How does a binder grip a surface where greasy side chains lie right beside charged ones? It has to cover the first kind without stranding the second away from water. That is the problem posed by this portion of bacterial ClpB, the ATP-dependent Clp protease ATP-binding subunit. Every structure here is modelled, and every verdict on binding is a prediction rather than a measurement.

The target reads: MKARGITLEVNDAARVWLADIGYDPVYGARPLKRVIQRTLENPLAIRILEGHLKEGDMARVSVDDKGEGLVITGSA

Our first baseline is an 85-residue, three-helix minibinder: QEEEEEEEEEEEIEELLEAALRRSAPTPAARRRFLIRIITKYVRALQPYLTKIAAQVAANGGSAEAVKKELNEASNAIFKKAIQD

Predicted starting complex, target first:
């Protein structure tokens, strides 16, 4: 059976959180890409390296309980 | 040299994003909507790259630096395209 790709689900709250944190009144939207790198891409890279995110898996991204960052969970 | 080129590309993308925002979205509500649209396009476009990278790591292994670099290169290409739309 052919392996499915990885599914990335970033819920609405996480998208709003990224948009809000990625915008700064002084620097505008310049921080957005780096915020995404630090809060989403780097953790995804680590999960891939650890074998916790593989072909056929789903990575689900939400905001933590305190609203201070993102939580990435995967189906096992 | 490659590190400096990568930083220059990231700065270019940051400036392109800010310029597009200033042109298109003068109010806080419009800014949020614009940025959510960019993030949504980014999330959709990233999935095949995650798939590719995960397959490569499973087959050949990898390092944190190499995987982060490959994701960053994909991210740069995706953001440029998303901003142009």
């Amino acid at each position: 059976m052919k392996a499915r790709g990885i599914t990335l689900e970033v819920n609405d709250a996480a998208r709003v959180w990224l948009a809000d944190i990625g915008y700064d009144p002084v620097y505008g939207a310049r921080p957005l890409k780096r915020v995404i790198q630090r809060t989403l891409e780097n953790p995804l890279a680590i999960r891939i390296l650890e074998g916790h995110l593989k072909e056929g898996d789903m990575a689900r991204v939400s905001v933590d309980d305190k609203g201070e960052g993102l939580v990435i969970t995967g189906s096992a | 040299q490659e590190e400096e080129e990568e930083e220059e590309e990231e700065e270019e993308i940051e400036e392109l994003l800010e310029a597009a925002l200033r042109r298109s979205a003068p109010t806080p509500a419009a800014r949020r909507r614009f940025l959510i649209r960019i993030i949504t396009k980014y999330v959709r476009a990233l999935q095949p790259y995650l798939t590719k990278i995960a397959a490569q790591v499973a087959a050949n292994g990898g390092s944190a630096e190499a995987v982060k670099k490959e994701l960053n290169e994909a991210s740069n290409a995706i953001f440029k395209k998303a901003i142009q739309d």

Each candidate makes several replacements in the baseline, the best binder so far, and they are kept only if it improves.

Is the combination E14L, I36V, A55S and N76K deleterious to binding? No, it is predicted to be neutral, so the baseline stands. The binder gives up a salt bridge to target Arg34 and a hydrogen bond to Lys33, while its Val36 touches target Arg15 as well as Val16. Those polar links may be dispensable, or their loss may be offset.

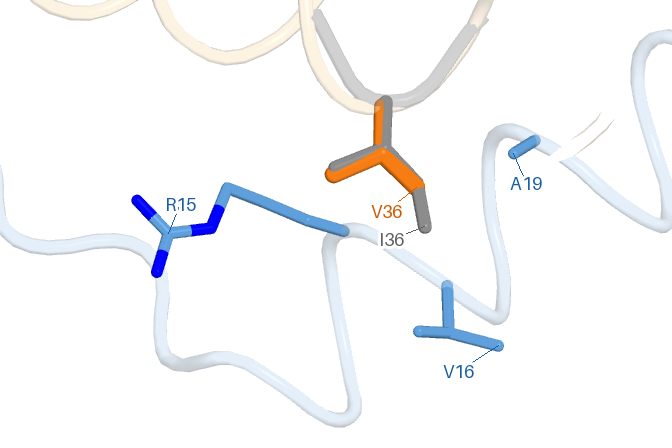
I36V is shown with the old side chain gray, the new one orange, and target Arg15, Val16 and Ala19 blue. In every panel, a dashed line is a polar contact in that particular model; the description keeps to bonds found in a majority of the models.

How would binding shift with E14D, V43L, Q47R and N72K? Probably not at all, by prediction. Binder Asp14 preserves the salt bridge to target Arg34, and binder Leu43 trades target Leu8 for Arg15. Hydrogen bonds to the target's Leu8 backbone and Lys33 disappear, and the contacts do not reveal why that is tolerated.

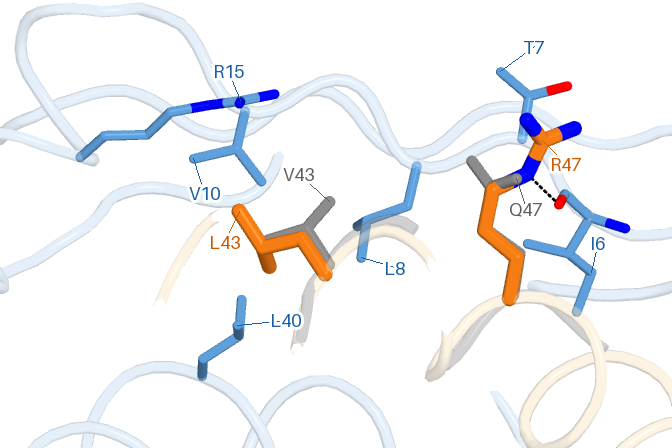
V43L and Q47R appear with target Ile6, Thr7, Leu8, Val10, Arg15 and Leu40.

Is there any binding benefit from R31V, T40D, S63W and N76E? None; the set is a predicted liability. Binder positions 31, 40 and 76 lose their hydrogen bonds to target Tyr23, Arg15 and Lys33, respectively. The binder's bulky Trp63 only grazes target Leu49, apparently offering little in return.

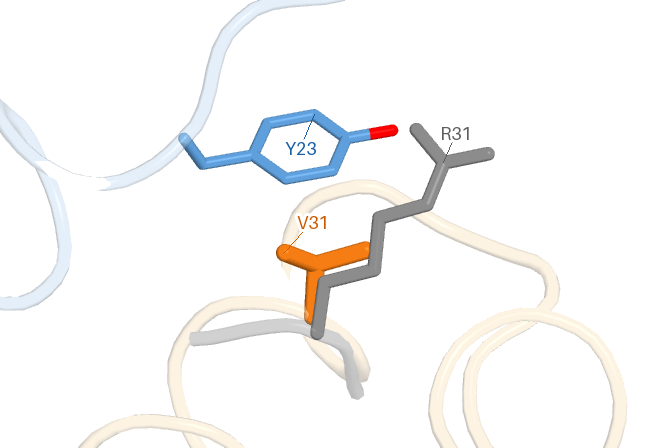
R31V appears beside target Tyr23.

Is complex formation favoured or disfavoured by E18K, Q47W, A54D and N72H? Disfavoured, in the model. Binder Trp47 spreads across target residues including Ile6, Leu8 and Leu44, but the binder shifts position. Its Lys18 abandons the target's Ala29 backbone and Arg30, plausibly through charge repulsion, and hydrogen bonds to target Arg15 and Lys33 also go.

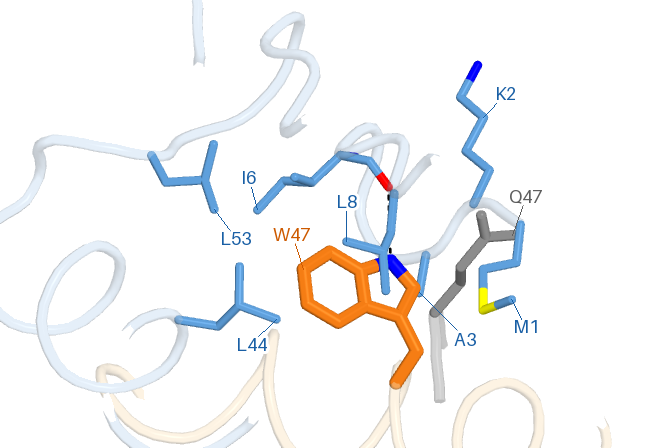
Q47W appears among target residues including Met1, Ile6, Leu8 and Leu44.

Do L35V, I53E, V67W and N72S help or hurt? They hurt predicted binding. Binder Val35 exchanges target Tyr23 for Leu32, binder Glu53 scarcely reaches target Ile48, and binder Trp67 loses target Ala45. The hydrogen bond to target Lys33 goes too, though disturbed nonpolar packing seems a likely culprit.

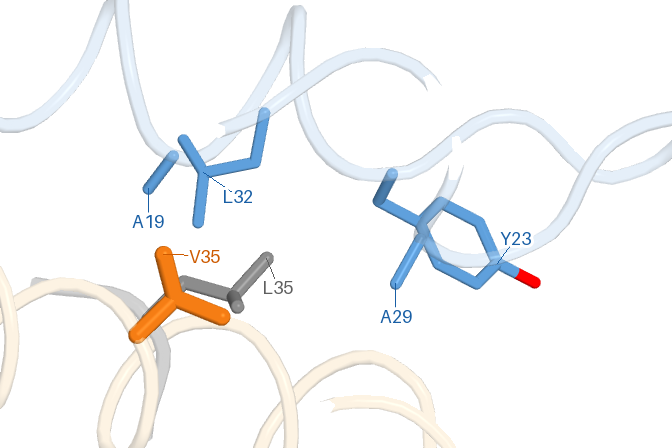
L35V is drawn with target Ala19, Tyr23, Ala29 and Leu32.

Are A64E and N72R deleterious to binding? No, they are predicted to be advantageous, and both enter the baseline. Binder Glu64 rests against target Ile46, which alanine hardly reached. Binder Arg72 surrenders the hydrogen bond to target Lys33 and lies loosely near Gln37 and Glu41. Added packing or charge attraction may contribute, but we cannot credit either replacement alone.

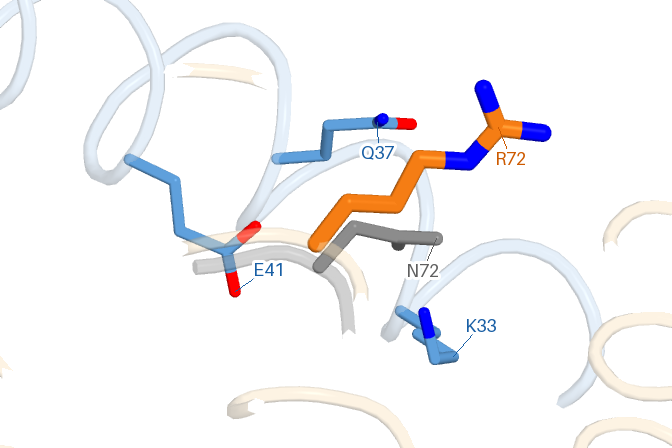
N72R is drawn with target Lys33, Gln37 and Glu41.

How would binding shift if this new baseline took on E18D, Y42H, A55R and A58R? It is expected to strengthen, and all four are carried forward. Binder Asp18 keeps the hydrogen bond to the target's Ala29 backbone and adds a salt bridge to Arg30, while binder Arg55 pairs with target Glu55. The binder's His42 still bonds to target Glu41, and its Arg58 finds no lasting partner. The new charge pairs are a reasonable explanation.

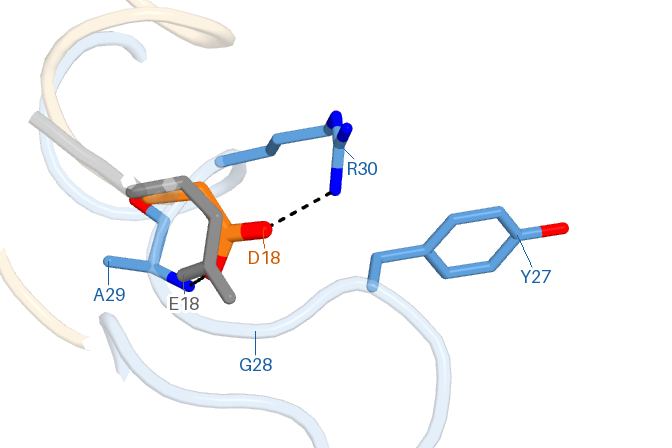
E18D is drawn with target Tyr27, Gly28, Ala29 and Arg30.

Does any benefit come from R31P and I36E? None; binding is predicted to suffer. Binder Pro31 still touches target Tyr23 but cannot donate a hydrogen bond to it. Binder Glu36 largely withdraws from target Val16, which suggests that a carboxylate is a poor substitute for hydrocarbon here.

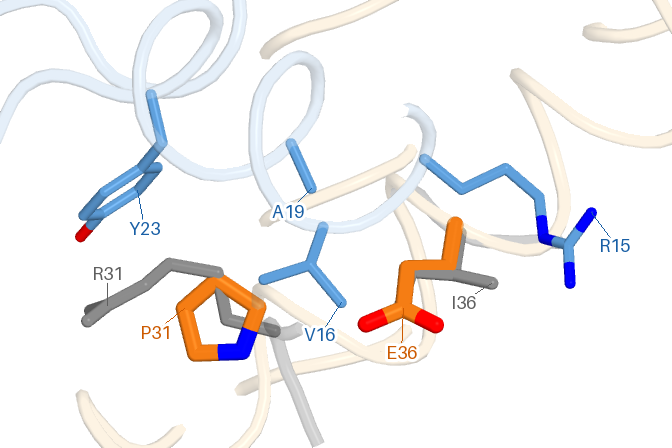
I36E and R31P appear with target Arg15, Val16, Ala19 and Tyr23.

Is the complex favoured or disfavoured by D18I, L21W, V43M and A54V? Strongly disfavoured, by prediction. The binder's Trp21, Met43 and Val54 all add packing, yet its Ile18 can form neither the hydrogen bond to target Ala29 nor the salt bridge to Arg30. Extra grease apparently fails to repay that loss, and the larger side chains may also crowd the interface.

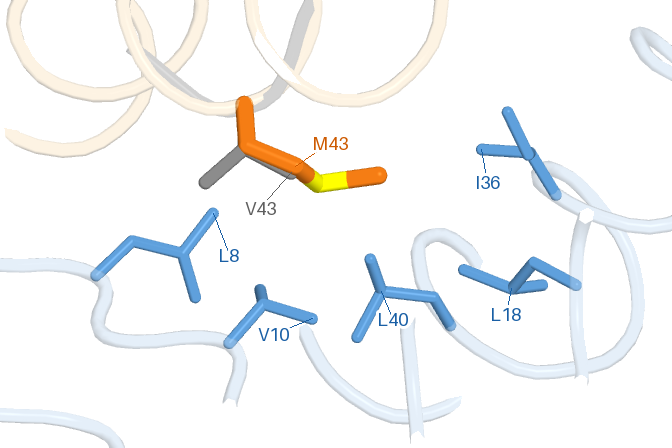
V43M appears among target Leu8, Val10, Leu18, Ile36 and Leu40.

Do E14R, R32I, I53L and L71R help or hurt? In the model, they hurt. Binder positions 14 and 32 lose salt bridges to target Arg34 and Asp20, and the binder's Arg14 brings positive charge against target Arg30. A new hydrogen bond from binder Arg71 to target Asn42 seems insufficient compensation.

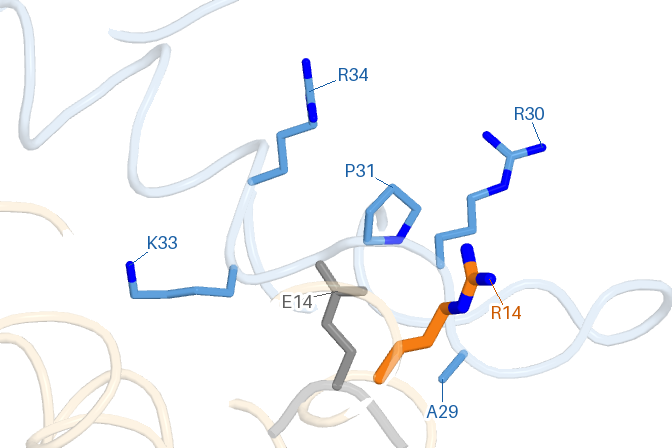
E14R appears with target Ala29, Arg30, Pro31, Lys33 and Arg34.

Are E14G, L21A, I36V and Q47A deleterious to binding? Yes, they are predicted to be. Every side chain shrinks. Binder Gly14 loses the salt bridge to target Arg34, binder Ala21 no longer reaches target Tyr23, and binder Ala47 drops the hydrogen bond to the target's Leu8 backbone. With these losses arriving together, we cannot assign the blame.

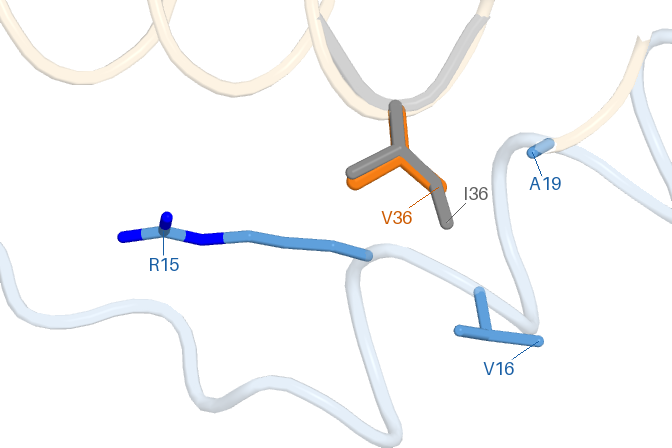
I36V is drawn with target Arg15, Val16 and Ala19.

How would binding respond to I13V and G62E? It is expected to stay about level, leaving the baseline unchanged. Binder Val13 leans on target Lys33 as isoleucine did, and the binder's loop position 62 remains at the fringe of target Leu49.

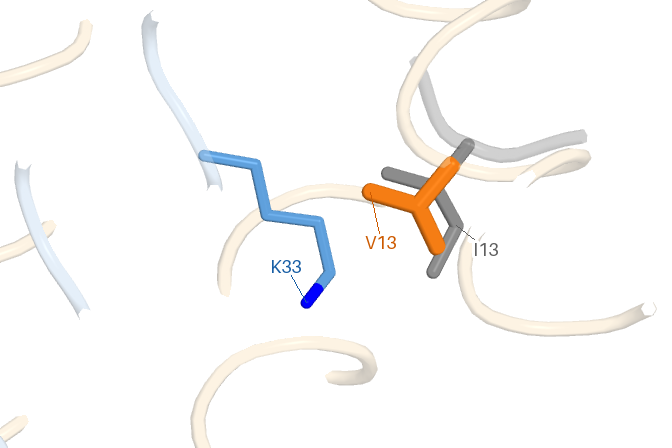
I13V appears beside target Lys33.

Is anything gained from E14R, I39F, L46N and F79M? No, they are a large predicted liability. Binder Phe39 leaves target Arg15, Ala19 and Leu32 for Val10, Ile36 and Leu40. Binder Asn46 loses target Leu8, and binder Met79 only brushes target Lys33 and Ile36. The central packing is probably disrupted, while binder Arg14 again faces a like charge.

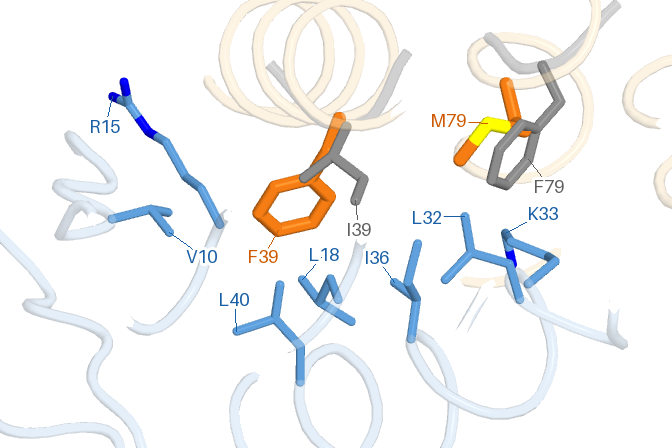
I39F and F79M appear with target Val10, Arg15, Leu18, Leu32, Lys33, Ile36 and Leu40.

Do D18S and E64D favour or disfavour the complex? They disfavour it, as computed. Binder Asp64 retains contact with target Ile46 and Leu49, whereas binder Ser18 lets go of target Gly28, Ala29 and Arg30. This is our clearest hint that the acid at position 18 matters, although it is not changed alone.

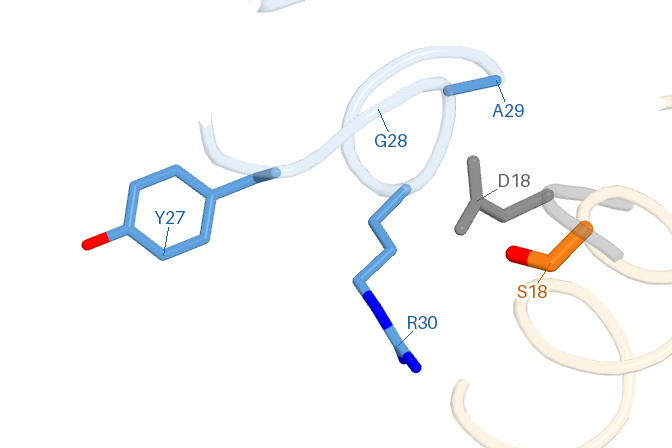
D18S is drawn with target Tyr27, Gly28, Ala29 and Arg30.

Do E10L, I13A, I38V and V43L help or hurt? They hurt modelled binding. Binder Leu10 touches target Lys33 and Arg34 but cannot pair with their charges, and the binder's Ala13 and Val38 make no lasting contact. Binder Leu43 gains target Leu40, but the losses along the first helix appear to outweigh that.

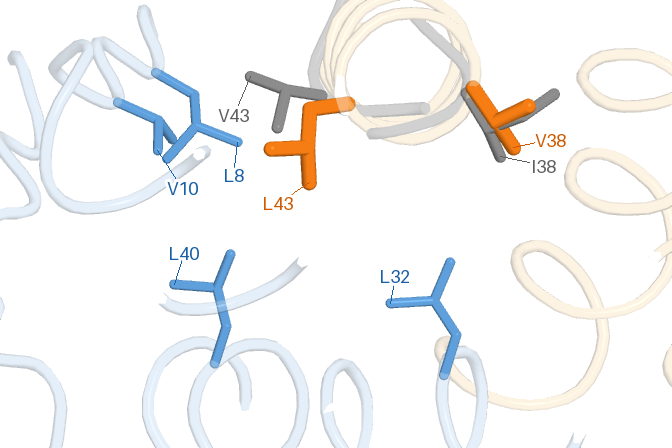
V43L and I38V appear with target Leu8, Val10, Leu32 and Leu40.

Are E10Q, E14G, T27S and I36V deleterious to binding? No, they are predicted to be advantageous, and all are kept. Binder Gln10 lies against target Arg34 and hydrogen-bonds to Gln37, binder Val36 touches target Arg15 and Val16, and binder Ser27 has no stable partner. Salt bridges from positions 10 and 14 vanish, so the contacts explain the gain only partly. Notice that E14G and I36V also appear together in an earlier, poorer candidate: a group's verdict need not apply to each member.

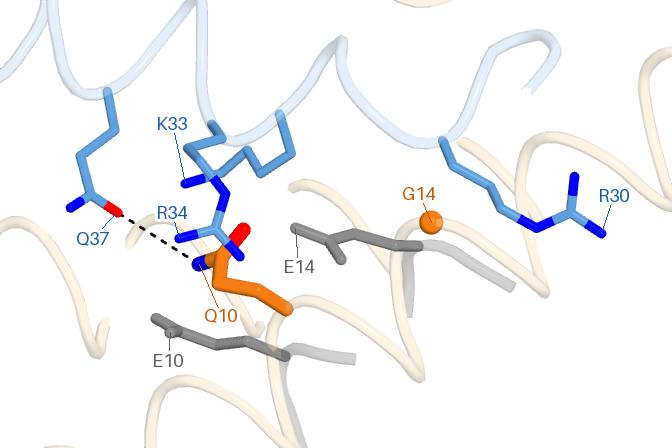
E10Q and E14G appear with target Arg30, Lys33, Arg34 and Gln37.

That candidate is the best overall, with a confidently modelled interface and far better predicted binding than the start. It carries E10Q, E14G, E18D, T27S, I36V, Y42H, A55R, A58R, A64E and N72R: QEEEEEEEEQEEIGELLDAALRRSAPSPAARRRFLVRIITKHVRALQPYLTKIARQVRANGGSEEAVKKELREASNAIFKKAIQD

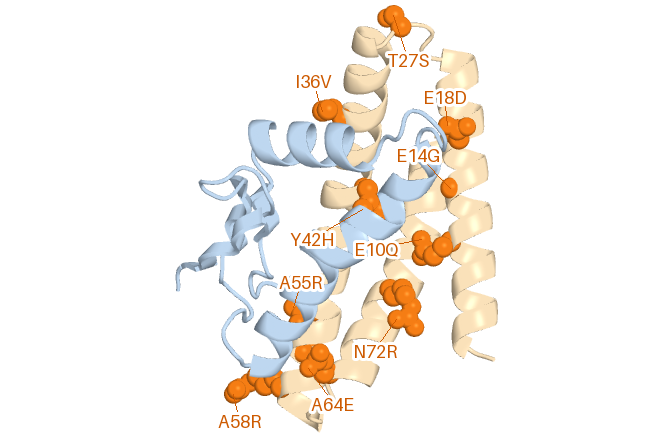
The whole final complex shows the target in pale blue and the binder in pale orange, with side chains that differ from the start as orange spheres.

So what does this target want? As far as grouped replacements can tell us, the predictions favour a nonpolar second helix, with moderately sized aliphatic residues at binder positions 35, 36, 39, 43, 46, 50 and 53. These cover target Leu8, Val10, Val16, Ala19, Leu32 and Ile48, flanked by the binder's Leu21, Val67 and Phe79.

Around that core, they favour matched polar partners, most clearly an acid at binder position 18 for the target's Ala29 backbone and Arg30. The best model also pairs binder Arg32 and Arg55 with target Asp20 and Glu55, and hydrogen-bonds binder Gln10, Thr40, His42 and Gln47 to target Gln37, Arg15, Glu41 and the Leu8 backbone, respectively. The predictions discourage positive charge at binder positions 14 and 18, acids at 36 and 53, and extra bulk bought at the expense of established polar contacts.